# Side-chain replacements in a minibinder for a Paenibacillus DUF4280 protein

The target was a DUF4280 domain-containing protein from Paenibacillus.

Target sequence: MKATYVVRGTPIRCSCGSAPDVLNLPSSHGVTVKEQPLLNITDCTVGKNIISFGSCNNPNNPGAKEEITTTSWFFFTSTTEIDKAANGMLPCQPVFEPGTRWMQDKEDVLVGGEPVLTEKATLVCKWGGIILMDKKG

Starting binder: NNNSNMIKSMSPEMLRRVIRLLERILELLDEMIDELDDDDPDDRRRRVMLEIMRDNTEIDLRFVRSILAEKEAAAAQ

This is the structural model for those sequences.
């Protein structure tokens, strides 16, 4: 079966995310299909290719829970633990280890000297979210 | 501290008025919480805030009730 190649603007989602996003490519590798630039397996840089999936609901995210201290009208303080991940209050900020690449089957076609990104590729965020091409989108 | 000292200096009648106000605030907070839609992300965030306000109001109510009880016990002696 022939894999479909991924272009700039291809929708992506995270299993822990509240909203889909798109793959970004600020500078083309110089290869296009129907005037759309192709990506390769190294195109997984936060702030360049992958921005955010809204909020993160993964309980293993270090920001998943937060203690806050509040003051009553009469100046009594109390401390409450807020489950930010469960309540949609934790912004998605994906993290990948250095050297991370999209994971996919071997691909002989190269774009910018690296294997071309295909629709079956996956990526795992440090906090445990699985990032996938969103085929319905 | 200044609001705490003010409560301690109030008459029992004024303390009863403060208690009724705090009880009414708790009723309003419960009504606001009951109207929230748990499927709405904004309402889930609002619930967190409203429940904190409710808990803090309960702390104040306990404090004012304890001051009233002290004054009533002292008056009985």
């Amino acid at each position: 079966m022939k894999a479909t190649y991924v272009v700039r603007g291809t929708p992506i989602r995270c299993s822990c995310g509240s909203a889909p996003d798109v793959l970004n490519l600020p500078s083309s590798h110089g290869v296009t299909v129907k005037e759309q630039p192709l990506l390769n397996i190294t195109d997984c840089t936060v702030g360049k290719n992958i921005i955010s999936f809204g909020s993160c609901n993964n309980p293993n995210n270090p920001g998943a829970k937060e203690e806050i201290t509040t003051t009553s009208w009469f100046f009594f303080t109390s401390t409450t633990e807020i489950d930010k991940a469960a309540n949609g209050m934790l912004p998605c900020q994906p993290v990948f280890e250095p050297g991370t690449r999209w994971m996919q089957d071997k691909e002989d076609v190269l774009v910018g000297g690296e294997p071309v990104l295909t629709e079956k590729a996956t990526l795992v965020c440090k906090w445990g979210g699985i990032i996938l091409m969103d085929k319905k989108g | 501290n200044n609001n705490s000292n003010m409560i301690k200096s109030m008459s029992p009648e004024m303390l009863r008025r403060v208690i009724r106000l705090l009880e009414r605030i708790l009723e309003l907070l419960d009504e606001m919480i009951d109207e929230l839609d748990d499927d709405d992300p904004d309402d889930r965030r609002r619930r967190v805030m409203l429940e904190i306000m409710r808990d803090n109001t309960e702390i104040d109510l306990r404090f004012v009730r304890s001051i009233l009880a002290e004054k009533e016990a002292a008056a009985a002696q």

All structures and binding effects here are computed predictions, plausible but unmeasured.

## Round 1: valine in place of Asn56, glutamate in place of Asp60

In binder helix 3, Asn56 hydrogen-bonded to the target's Thr70 and Ser78, and Asp60 to its Ser72 and the backbone of Trp73 and Phe74. Following these replacements, the complex showed greatly impaired predicted binding. No reliable pose emerged. Glutamate's extra length may have misplaced the carboxylate, though valine could share responsibility.

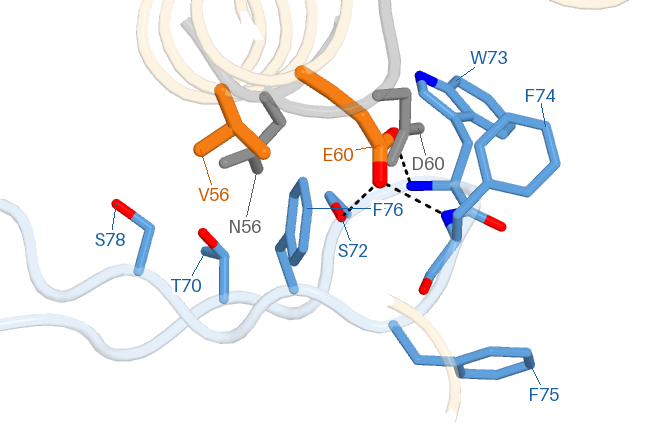
Valine 56 and glutamate 60 near target Thr70, Ser72 and Phe74, with old side chains gray, new ones orange and target residues blue. These views use one predicted model apiece and draw its polar contacts as dashes; only those that persist from model to model count as bonds in the text.

## Round 2: leucine in place of Ile7, isoleucine in place of Leu22, histidine in place of Arg44

The binder's Ile7, in helix 1, rested against target Phe74, which Leu22 in helix 2 only grazed. Arg44 in helix 3 brushed target Asn87. The short version: likely much worse binding. The pose became uncertain, and the old contacts offered no clear explanation.

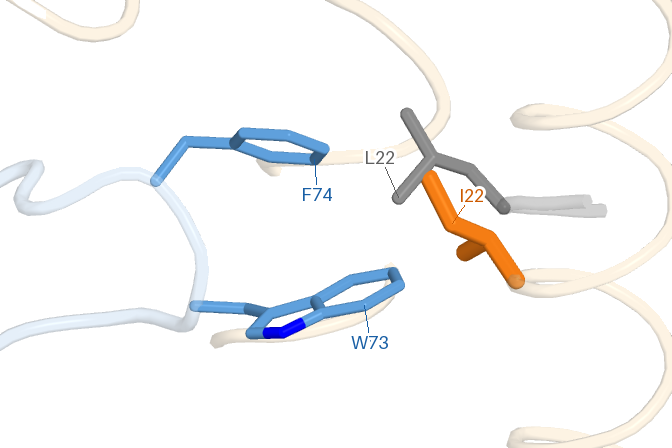
Isoleucine 22 near target Trp73 and Phe74.

## Round 3: tyrosine in place of Val18, alanine in place of Arg44

Val18, in binder helix 2, lay against target Phe74, while Arg44 was peripheral. With these replacements, the complex was expected to form less readily. It could not be modelled confidently; tyrosine may have been too bulky beside Phe74.

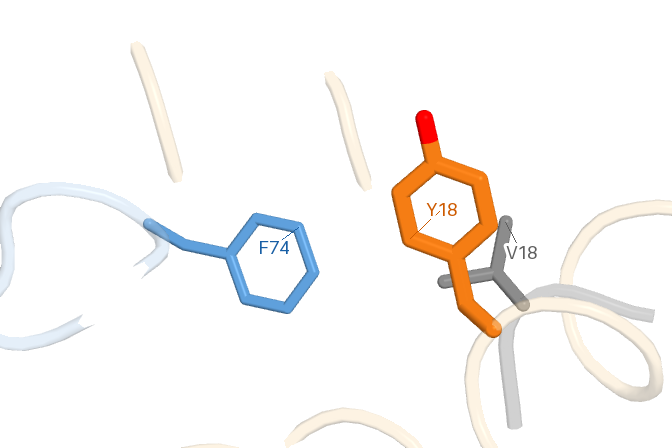
Tyrosine 18 near target Phe74.

## Round 4: alanine in place of Arg45, valine in place of Asp60

Binder Arg45, in helix 3, leaned on target Met89, and Asp60 bonded to the target's aromatic loop. Following this pair, predicted binding fell sharply, with no dependable pose. Valine's side chain cannot accept hydrogen bonds, a plausible cause, although alanine also removed packing surface.

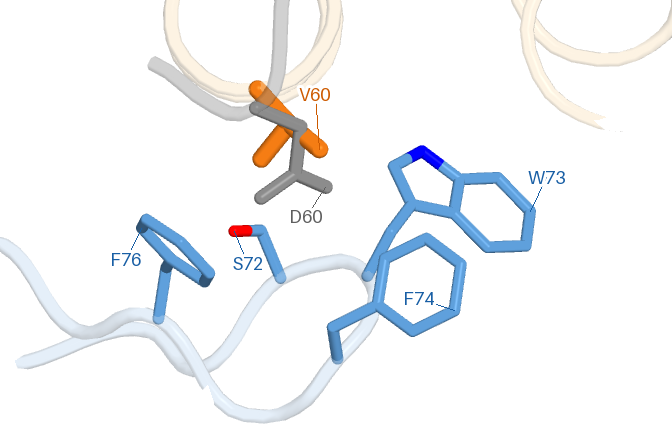
Valine 60 near target Ser72, Trp73 and Phe74.

## Round 5: methionine in place of Arg45, arginine in place of Asp60, leucine in place of Val64

Besides Arg45 and Asp60, this round changed the binder's Val64, a helix 3 neighbor of target Phe74. In short: likely far worse binding. The binder found no convincing placement. Arginine donates hydrogen bonds, so it probably suited the loop's backbone NH groups poorly.

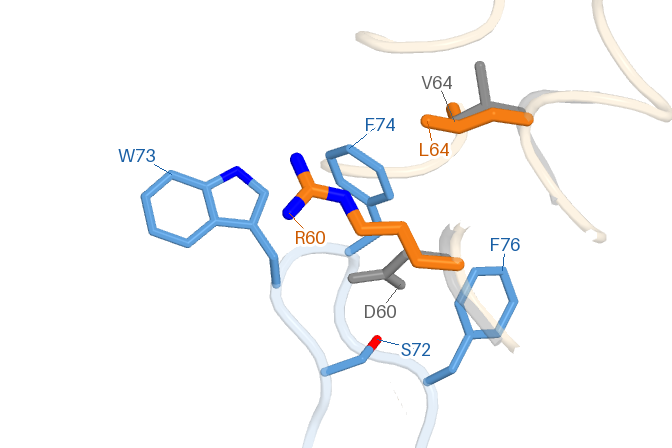
Arginine 60 and leucine 64, overlaid on the earlier pose, near target Ser72, Trp73 and Phe74.

## Round 6: serine in place of Asn56, valine in place of Ile59

Binder Asn56 reached target Thr70 and Ser78, and Ile59, a turn further along, met target Phe76. With both shortened, the complex was expected to form less readily. The pose was unresolved, perhaps because the smaller side chains fell short of the target.

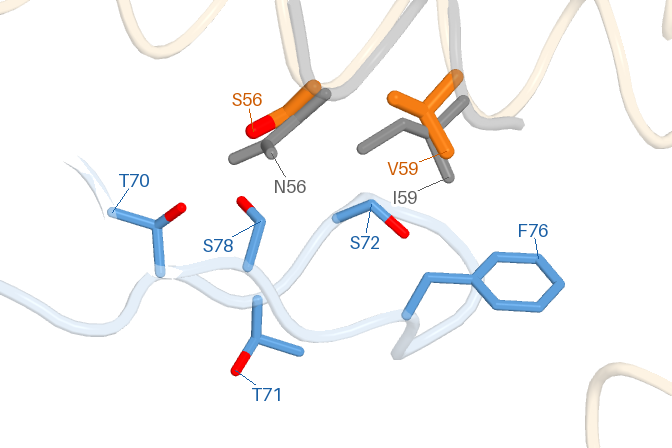
Serine 56 and valine 59 near target Thr70, Phe76 and Ser78.

## Round 7: arginine in place of Glu13, leucine in place of Ile59

Glu13, in binder helix 2, had no lasting target contact, whereas Ile59 touched target Phe76. Following these replacements, the complex showed improved predicted binding, and this design displaced the original as the running best.

Arg13 stayed clear of the target, and Leu59 kept Phe76. The binder's Asn3 and Asp60 gained hydrogen bonds to the target backbone at Phe74 and Phe75, respectively, while Ile7 shifted to Phe75 and Val64 left Phe74. Leucine may have seated the loop better, but an indirect contribution from arginine remained possible.

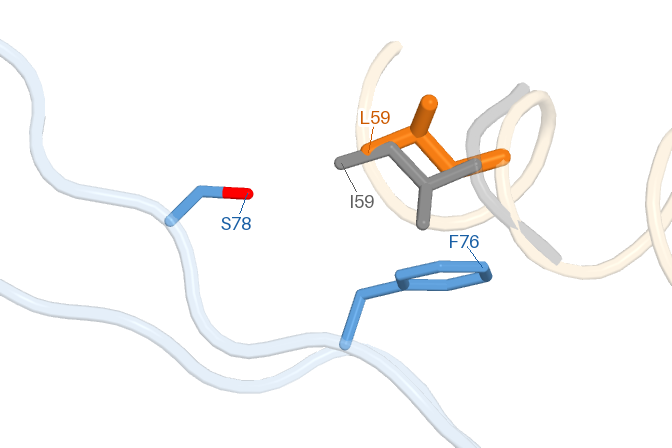
Leucine 59 near target Phe76 and Ser78.

## Round 8: isoleucine in place of Met49, leucine in place of Asn56, tyrosine in place of Phe63

Along binder helix 3, Met49 contacted target Ile68, Asn56 bonded to Thr70 and Ser78, and Phe63 touched Phe75 and Phe76. The short version: likely better binding. All three replacements joined the running best.

The pose shifted. Binder Ile49 kept Ile68 and Tyr63 kept Phe75, while Leu56 nestled among target Thr70, Thr71, Ser72, Phe76, Thr77 and Ser78. Binder Met6 and Val18 gained contact with Phe74, and Pro41 replaced Arg45 against target Met89. Filling the space at 56 plausibly outweighed the lost hydrogen bonds, though leucine was not tested alone.

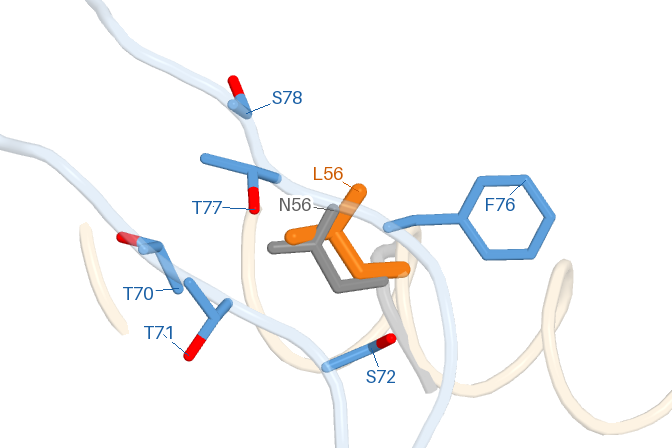
Leucine 56 near target Thr70, Ser72, Phe76 and Ser78, with the old binder overlaid on the new pose.

## Round 9: methionine in place of Ile49, phenylalanine in place of Asp60

Binder Ile49 adjoined target Ile68, and Asp60 held Ser72 and the backbone from Trp73 to Phe75. So altered, the complex was expected to form far less readily. No trustworthy pose remained. Methionine had been tolerated earlier, which pointed to phenylalanine: despite its aromatic neighbors, this position apparently needed a hydrogen-bond acceptor.

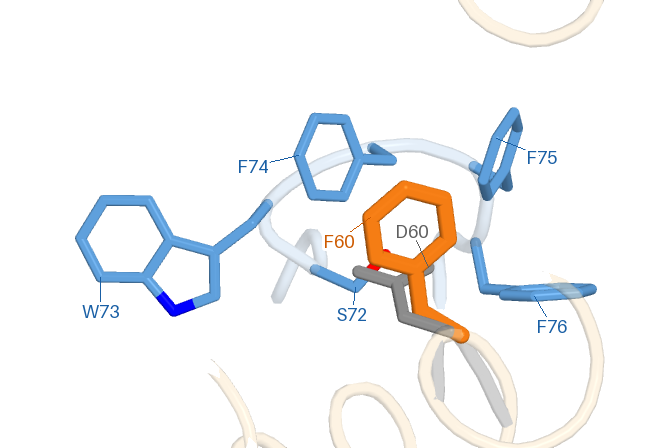
Phenylalanine 60, overlaid on the earlier pose, near target Ser72, Trp73, Phe74 and Phe75.

## Round 10: leucine in place of Asn3, glycine in place of Leu56

Asn3, in binder helix 1, bonded to target Phe74's backbone, and Leu56 filled the space between target Thr70 and Ser78. Following these replacements, predicted binding was severely impaired. Leu3 touched Phe74 and Phe75 without the bond, and Gly56 merely skimmed Ser72 and Phe76. Glycine probably left a cavity and may have loosened the helix.

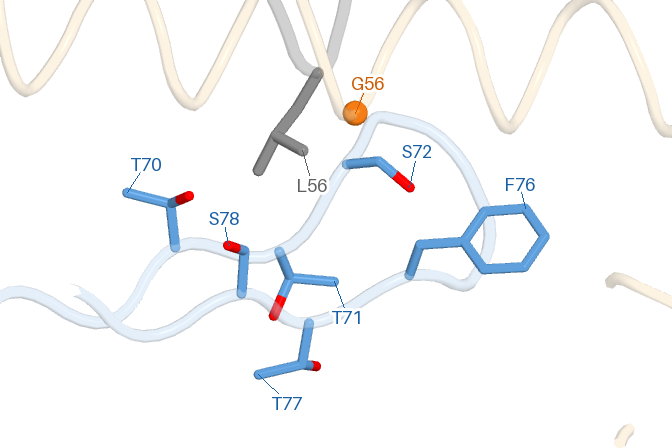
Glycine 56 near target Thr70, Ser72, Phe76 and Ser78.

## Round 11: phenylalanine in place of Arg45, histidine in place of Thr57

Binder Arg45 now formed a salt bridge with target Glu66 but lay near the like-charged Lys84. Thr57, also in helix 3, hardly reached target Ser72. In brief: likely better binding, and both replacements entered the running best.

Phe45 spread across target Glu66, Ile68, Ile82, Lys84 and Met89, presumably trading mixed electrostatics for nonpolar packing. His57 lay against Ser72 and Trp73 and hydrogen-bonded to the latter's backbone. Either could have driven the gain, which came despite binder Ile49 easing off Ile68.

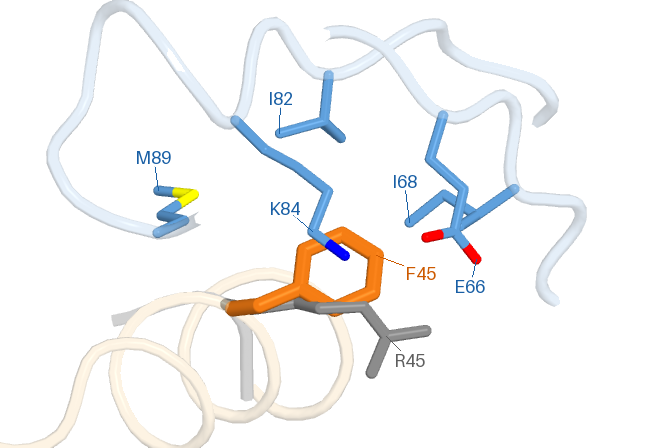
Phenylalanine 45 near target Glu66, Ile68, Ile82, Lys84 and Met89.

## Round 12: leucine in place of Asp42, alanine in place of Val64

Toward opposite ends of binder helix 3, Asp42 grazed target Met89 and Pro91, and Val64 grazed Phe75. With these replacements, the complex was expected to form less readily. Leu42 settled against Pro91, while Ala64 lost touch with the target. These small changes did not explain the decline.

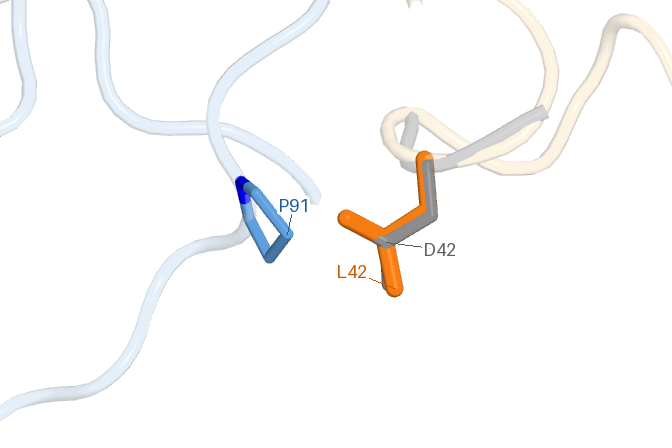
Leucine 42 near target Pro91.

## Round 13: phenylalanine in place of Ile49, valine in place of both Leu56 and Leu59

Binder Ile49 lightly touched target Ile68 and Thr70, while both leucines met Phe76. Following these replacements, the complex showed much weaker predicted binding. Phe49 reached Ile68, but Val56 retained only Ser72, Val59 lost Phe76, and binder Asp60 lost its bond to Phe75. The valines were probably too short.

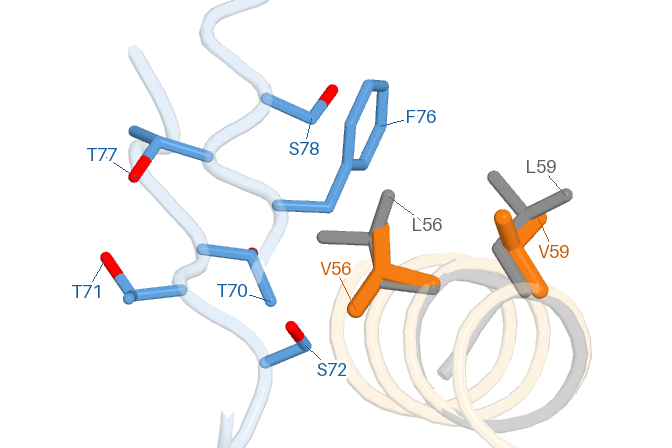
Valines 56 and 59 near target Thr70, Ser72, Phe76 and Ser78.

## Round 14: valine in place of Asn3, alanine in place of Leu56

Binder Asn3 still bonded to target Phe74, and Leu56 spanned Thr70 to Ser78. The short version: likely far worse binding. Val3 kept its packing but lost the bond, and Ala56 touched only Ser72. Since alanine favors helices, missing bulk seemed likelier than flexibility to explain round 10, although both rounds also removed Asn3.

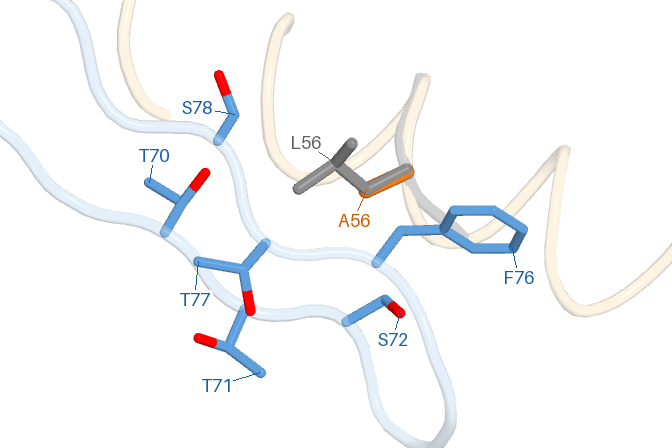
Alanine 56 near target Thr70, Ser72, Phe76 and Ser78.

## Round 15: isoleucine in place of Leu59, serine in place of Asp60

Binder Leu59 rested on target Phe76, beside Asp60's hydrogen-bond network. With this pair replaced, the complex was expected to form much less readily. Ile59 kept Phe76, and Ser60 bonded to Ser72, but the backbone bonds vanished, and binder Met6 and Val18 left Phe74. A hydroxyl apparently could not do a carboxylate's work.

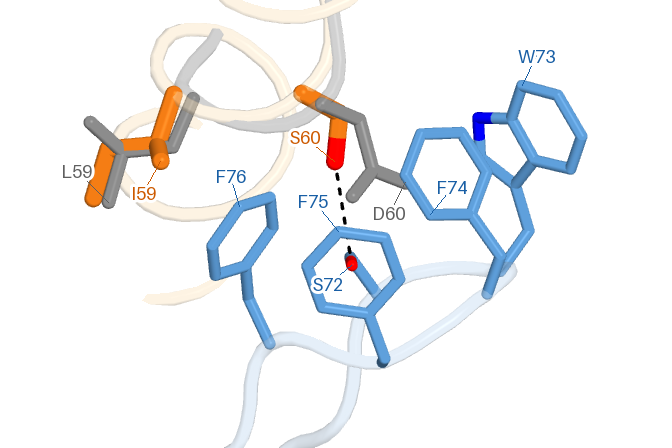
Isoleucine 59 and serine 60 near target Ser72, Phe74 and Phe76.

## Round 16: histidine in place of Ile52, isoleucine in place of Leu59

In binder helix 3, Ile52 sat against target Thr70 and Leu59 against Phe76. Following these replacements, predicted binding dropped steeply. Ile59 kept Phe76 and His52 gained hydrogen bonds to Thr70 and Ser78, but binder Leu56 lost Thr71, Ser72 and Thr77. The new bonds may have come at the expense of more valuable packing.

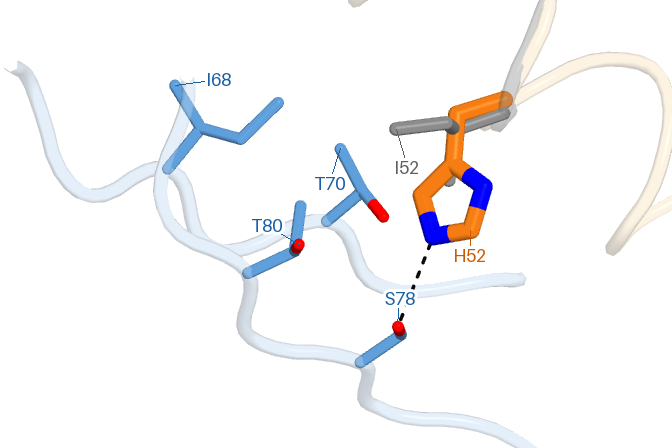
Histidine 52 near target Ile68, Thr70, Ser78 and Thr80.

## What the target wants from a binder

The best design came from round 11 and carried Arg13, Phe45, Ile49, Leu56, His57, Leu59 and Tyr63. Its interface was confidently modelled and its predicted binding far exceeded the starting binder's.

Final binder: NNNSNMIKSMSPRMLRRVIRLLERILELLDEMIDELDDDDPDDRFRRVILEIMRDLHELDLRYVRSILAEKEAAAAQ

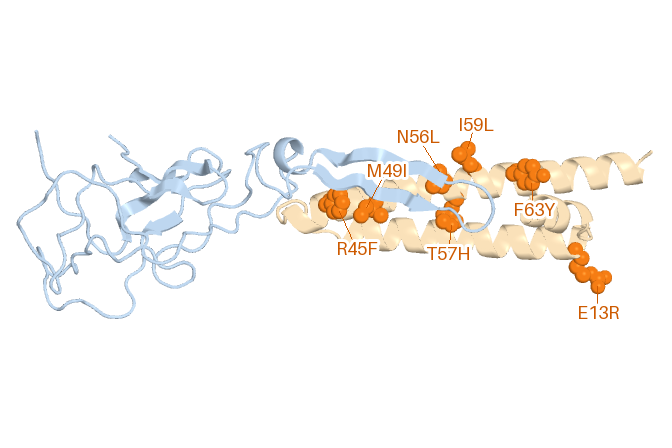
The final complex, with the target pale blue, the binder pale orange and changed side chains as orange spheres.

The predictions favored a binder that gripped the target's Ser72–Phe76 loop by both its backbone and its rings. Binder position 60 called for aspartate, since every design lacking it fared far worse. Asn3 and His57 added backbone hydrogen bonds, while Met6, Ile7, Val18, Leu22, Ile25 and Tyr63 covered the aromatic side chains.

Along binder helix 3, the predictions favored leucine at 56 and 59, isoleucine at 52 against target Thr70, and phenylalanine at 45 over target Ile68, Ile82 and Met89. They argued against small or β-branched residues at 56, valine at 59, and polar contacts gained at the cost of packing. Because replacements always came in groups, each preference remained an inference.